The target was dephospho-CoA kinase from Gammaproteobacteria.

Target sequence: MGYDDLGRRDYGLVLNANWTTIMFVVGISGGIGSGKTMVSNQFARLGVTIADADLAARHIMKPGKSILEKVVDRYGQEVLLSDGTLNRAQLRNIIFRDLEARKWLEKLTHGPINLELKNIIEKSTSPYSVLVLSAGLGRSSLMDRVLVVDTAIELQIKRVMIRDNNTREQVQAIINAQPTRQQRLDIADDILLNNESLECLPSEVLRLHMKYINLATSDRNG

Starting minibinder: EEPLSDEELERLISDYRTIQFLMVILGDEGDPSEAQLYIAQRRAEYQALIARGDPEAAKPLEDAVLYFPFFGRDNPDDPRRRR

All structures and outcomes here came from computed predictions, not from measurements.

Introducing L26V and F70G into the binder left its predicted affinity about level with that of the parent, the best design so far. In helix 1, valine kept leucine's contacts with target L91, R92 and I95, suggesting that a smaller hydrophobic side chain could serve. Loop glycine gave up packing against target I113, N114 and L117, but made a backbone hydrogen bond to target H110 as the pose shifted. Neither substitution was kept.

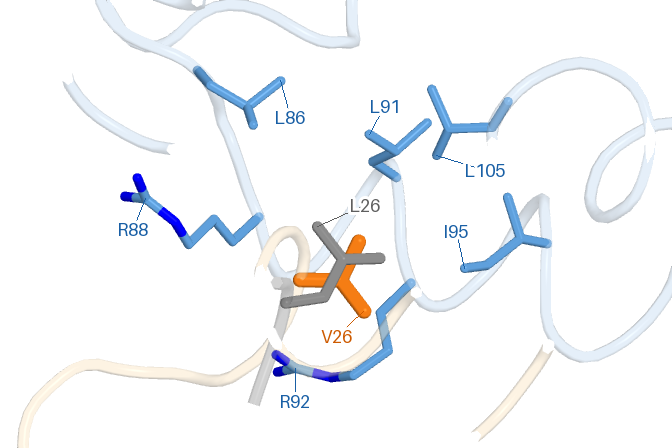
L26V beside target L91, R92 and I95, with the old side chain gray, the new one orange and target residues blue. These views use one predicted model apiece and draw its polar contacts as dashes; only those that persist from model to model count as bonds in the text.

Step 2 paired L26K with L66E, and predicted binding was severely impaired. No reliable complex emerged. Binder L26 had nestled against target L91 and I95, while L66, in helix 3, had leaned on target Q183. Both leucines became charged, and lysine may have suited neither the greasy patch nor the positive target R92 beside it.

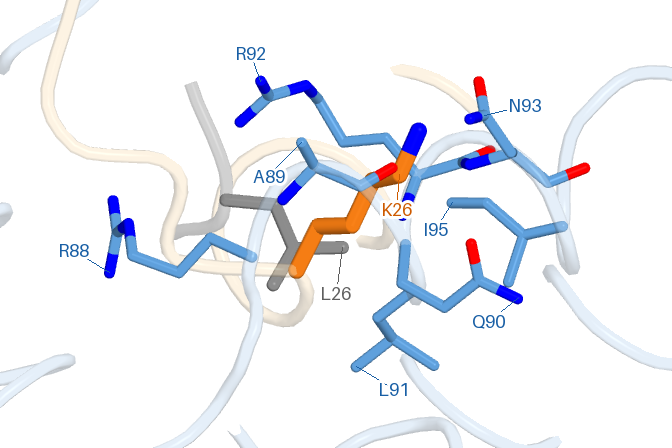
L26K laid onto the parent's pose, near target L91, R92 and I95.

With D31E and R43M in step 3, the modelled complex was likely far looser than the parent's, and its arrangement was uncertain. Binder loop residue D31 had only grazed target D164. R43, in helix 2, had rested on target A177 and hydrogen-bonded to its backbone. Methionine's side chain cannot donate that bond, though this alone hardly explained so large a loss.

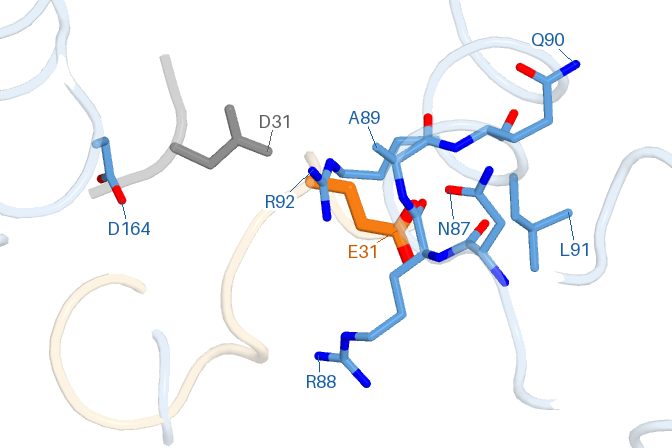
D31E laid onto the parent's pose, with target R88, R92 and D164.

In step 4, S33D and R80Y together decreased the binder's predicted affinity. Neither original residue had held a steady contact. The aspartate in helix 2 now formed a salt bridge with target R92, and the loop tyrosine lay against target R139. However, the pose moved, binder D31 approached the like-charged target D164, and helix 2 lost packing on target I174 and A177. These costs apparently outweighed the new contacts.

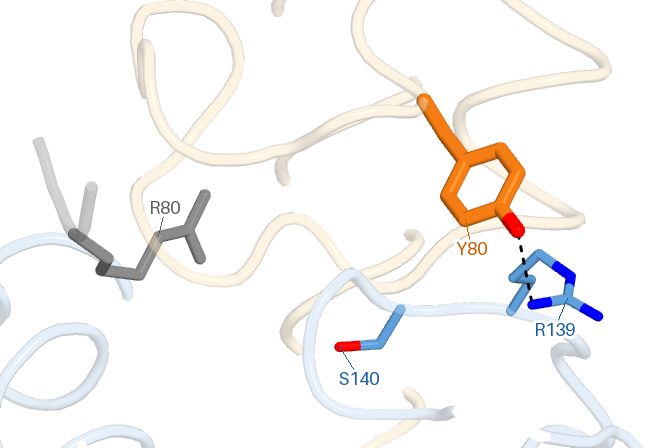
R80Y near target R139 and S140, with the old binder laid onto the new pose.

Given L37I and R43I, the step 5 variant was expected to fall short of the parent in binding. Binder L37 had packed against target I174, whereas isoleucine, which branches closer to the backbone, only brushed target N166 and Q170 in a shifted pose. Binder I43 still touched target A177 but lacked the hydrogen bond. Helix 2 probably sat less snugly.

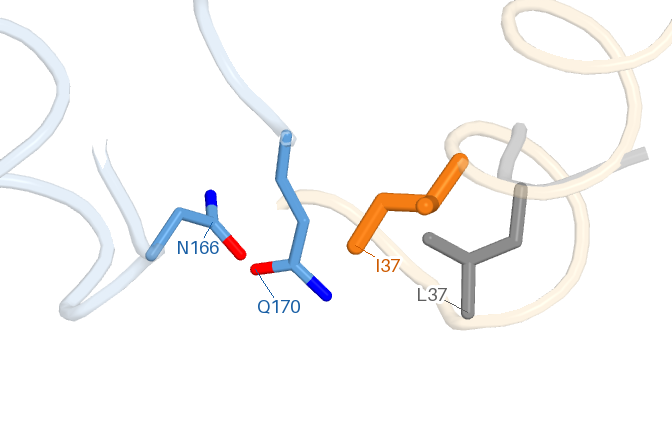
L37I near target N166 and Q170, with the old binder laid onto the new pose.

The step 6 variant, F21D with F71H, seemed in the prediction to bind far less strongly than the parent and had no dependable pose. Binder F21, in helix 1, had covered target E106, T109, H110 and I113. Aspartate would remove that broad surface and put a negative charge near the glutamate. Loop residue F71 had contacted target L117, L131 and L142, a nonpolar patch perhaps less suited to histidine.

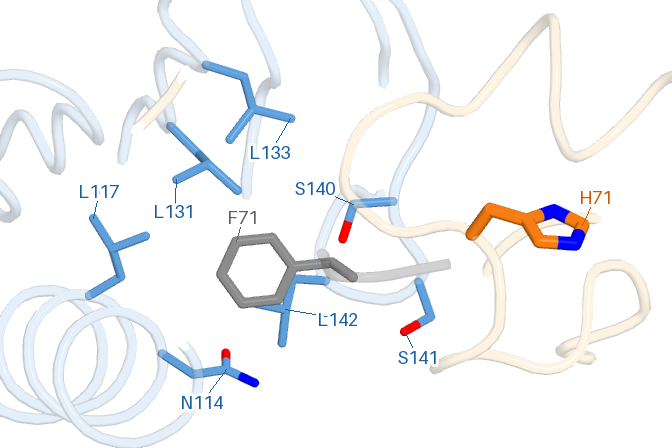
F71H laid onto the parent's pose, near target L117, L131 and L142.

Introducing D15Y and L26Q in step 7 sharply decreased predicted affinity, leaving the binder's placement unresolved. Tyrosine could not reproduce the salt bridge from binder D15, in helix 1, to target R102. Glutamine brought a polar amide to the spot where leucine had met target L91 and I95. Either could have been costly.

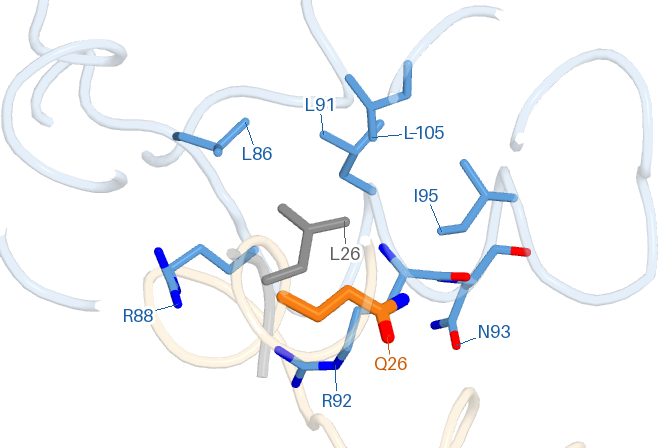
L26Q laid onto the parent's pose, near target L91, R92 and I95.

Step 8 combined E29D with V65K, and predicted binding improved. Binder loop residue E29 had lacked a steady partner, but the shorter aspartate formed a salt bridge with target R58. In helix 3, valine had touched target P179. Lysine instead lay along target Q178 and hydrogen-bonded to the backbone of target N176 and Q178, plausibly because its long chain could reach their carbonyls. The two substitutions could not be credited separately, and both entered the new parent.

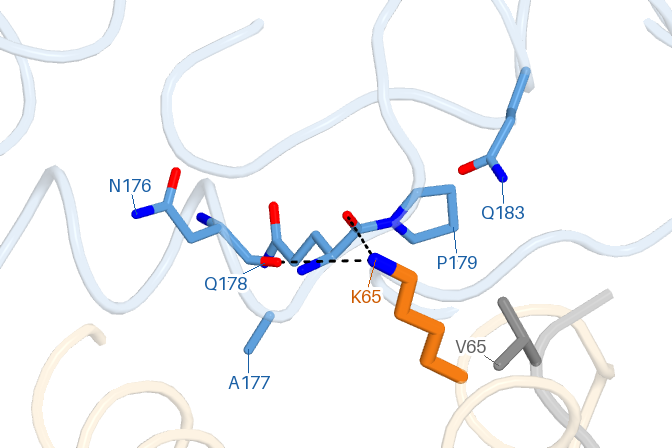
V65K beside target N176, Q178 and P179.

The complex bearing K65H and F71L in step 9 was predicted to be much looser than the new parent's, with no trustworthy geometry. Histidine lacks the reach and dependable charge of binder K65, so the bonds to the target backbone may have been lost. Leucine kept position 71 hydrophobic but removed the ring that had lain against target N114, L117, K118 and L142.

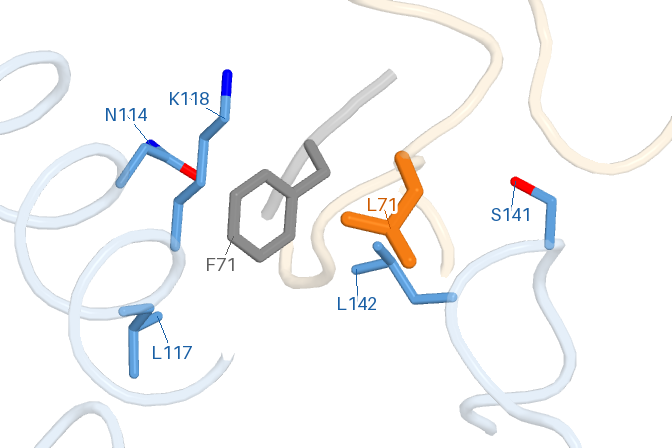
F71L laid onto the parent's pose, near target N114, L117, K118 and L142.

Within the binder, step 10's L26Y and K65N greatly decreased computed affinity, and no pose was convincing. Tyrosine may have been too bulky for leucine's place against target L91, R92 and I95. Asparagine can donate hydrogen bonds, but was perhaps too short to reach target N176 and Q178 as lysine had.

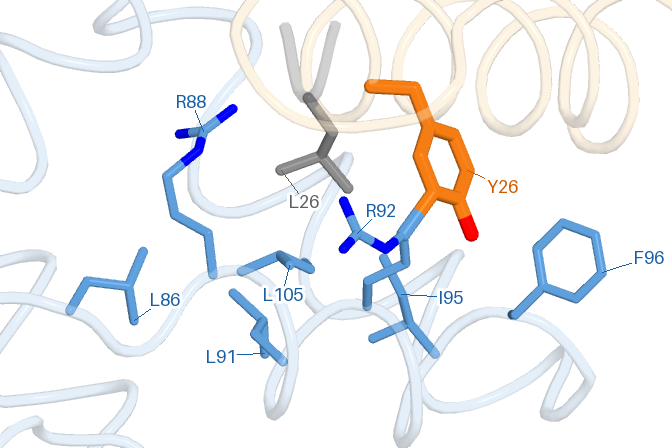
L26Y among target L91, R92, I95 and F96.

Given F70Y and R83K, the step 11 variant was expected to bind far more weakly than the parent. Tyrosine kept phenylalanine's packing on target A53 and L117, exchanged target I113 for L133, and hydrogen-bonded to the backbone of target V132. The binder's terminal residue 83 had no steady contact in either form. Elsewhere, binder D29 and D31 lost their salt bridges to target R58 and K36, so accommodating the hydroxyl may have disturbed distant contacts.

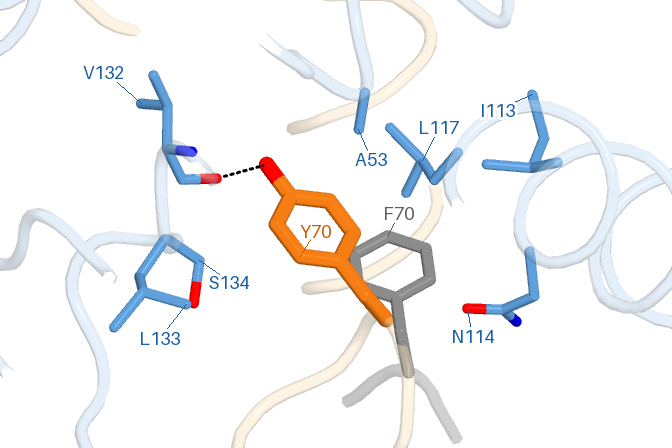
F70Y with target A53, I113, L117, V132 and L133.

In step 12, F21K with L26Q appeared to weaken modelled binding drastically, and the binder found no credible position. Both substitutions made the hydrophobic face of helix 1 more polar. Lysine might have paired with target E106, but would hardly replace a ring spread over target T109, H110 and I113. Glutamine again replaced the leucine that had faced target L91.

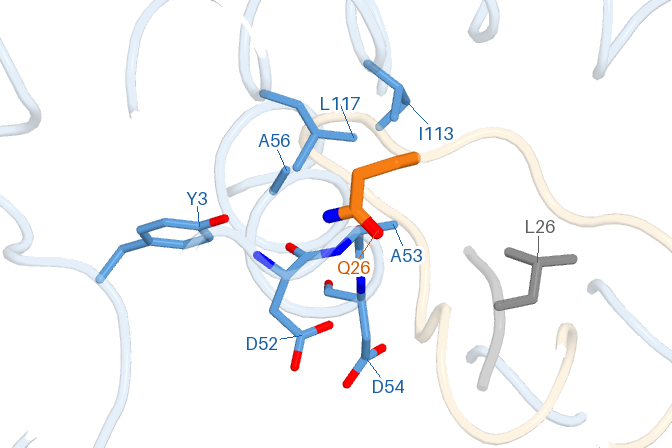
L26Q laid onto the parent's pose, with target A53, D54, I113 and L117 drawn.

Introducing D28N and D77Y in step 13 left predicted affinity essentially unchanged. Neutralizing binder loop residue 28 removed its salt bridge to target R92 and left only a glancing contact with target R58. Loop position 77 stayed free of steady contacts. The bridge was either dispensable or offset by gains elsewhere, such as a hydrogen bond from binder E62 to target Q183. The parent was retained.

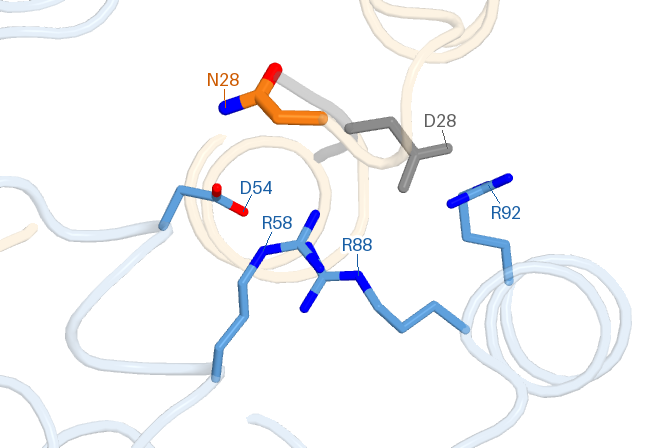
D28N near target R58, R88 and R92.

Step 14 brought Q36E and F68R, and predicted binding was heavily impaired. Binder Q36, in helix 2, had packed on target I32 and I174 and hydrogen-bonded to target Q178. Loop residue F68 had sat among target L131, L133, G138 and M143. The pose shifted, and neither replacement held a steady contact, consistent with charged groups fitting poorly against these largely nonpolar surfaces.

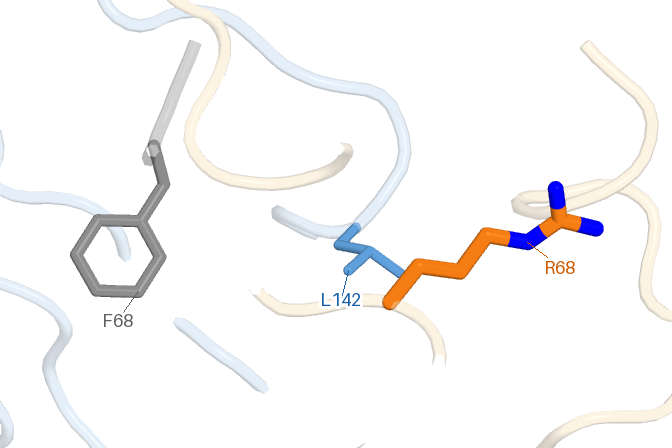
F68R near target L142, with the old binder laid onto the new pose.

With Y38L and R43Y in step 15, the modelled complex was likely tighter than the parent's. Leucine gave up tyrosine's hydrogen bond to the backbone of target F96, but packed against both that residue and target R92. Binder Y43 rested on target A177, as arginine had. Nearby, binder A40 gained packing on target A173 and I174, and binder R42 on target F96. Helix 2 seemed better seated as a whole, and both substitutions were carried forward.

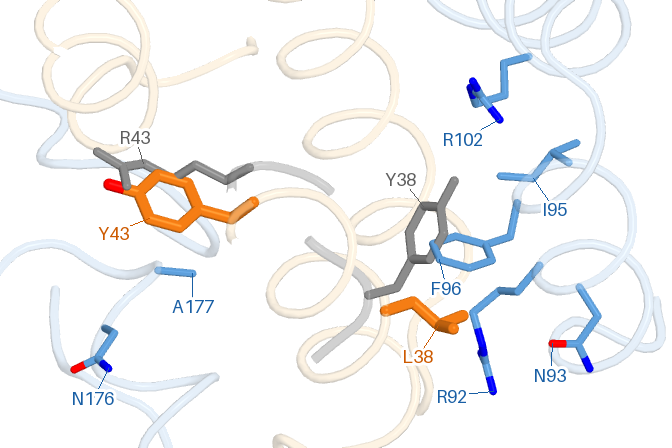
Y38L and R43Y with target R92, F96 and A177.

Within the binder, step 16's F71E and R80W did not appreciably alter predicted affinity. Glutamate traded packing on target L117, K118 and L142 for hydrogen bonds to target S140 and S141. Tryptophan made no steady contact, where arginine had skimmed target M23. Position 71 could evidently do without its ring here, which cautioned against blaming it for the losses in steps 6 and 9. Neither substitution was kept.

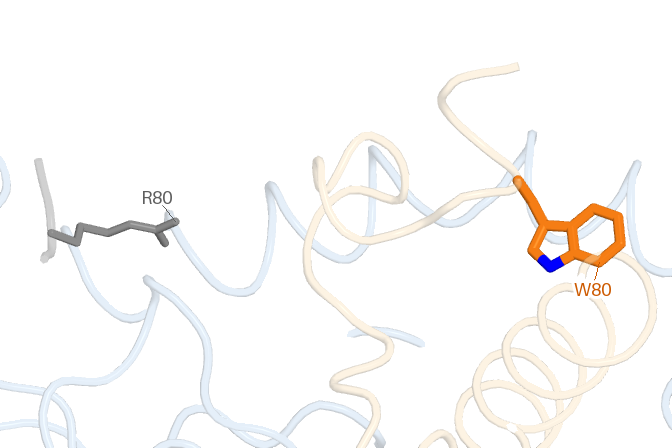
R80W with the old binder laid onto the new pose, and no target residue close enough to draw.

The best design came from step 15. It carried E29D, Y38L, R43Y and V65K, and was predicted to bind far better than the start.

Final sequence: EEPLSDEELERLISDYRTIQFLMVILGDDGDPSEAQLLIAQRYAEYQALIARGDPEAAKPLEDAKLYFPFFGRDNPDDPRRRR

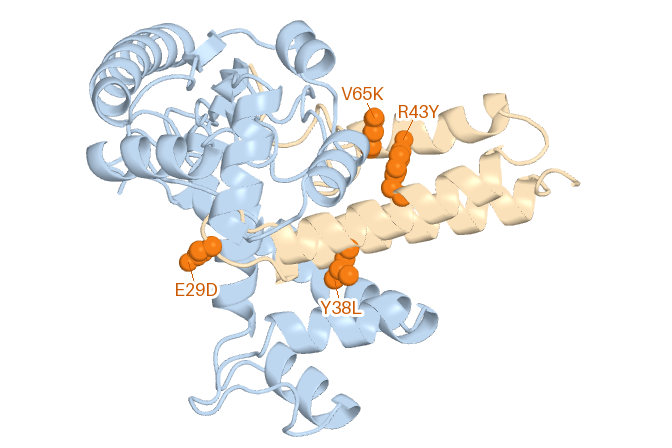
The final complex, with the target pale blue, the binder pale orange and side chains that differ from the start as orange spheres.

Although every substitution was tested in a pair, the predictions favored a hydrophobic face on binder helix 1. It placed F21 against target T109, H110 and I113, and leucine or valine at position 26 against target L91 and R92. Helix 2 did best with Q36 and L37 on target I174, L38 on target F96 and Y43 on target A177. Binder F68 covered target L131 and L133, while position 71 appeared more tolerant.

Around this packing, the predictions favored acidic binder residues, D15 and D29, opposite target R102 and R58, and a long hydrogen-bond donor, K65, reaching the backbone of target N176 and Q178. They disfavored variants with charge at binder positions 21, 26 or 68, glutamine or tyrosine at 26, tyrosine at 70, or a shorter replacement for K65. A new salt bridge or hydrogen bond offered no predicted benefit when established contacts elsewhere were lost along with it.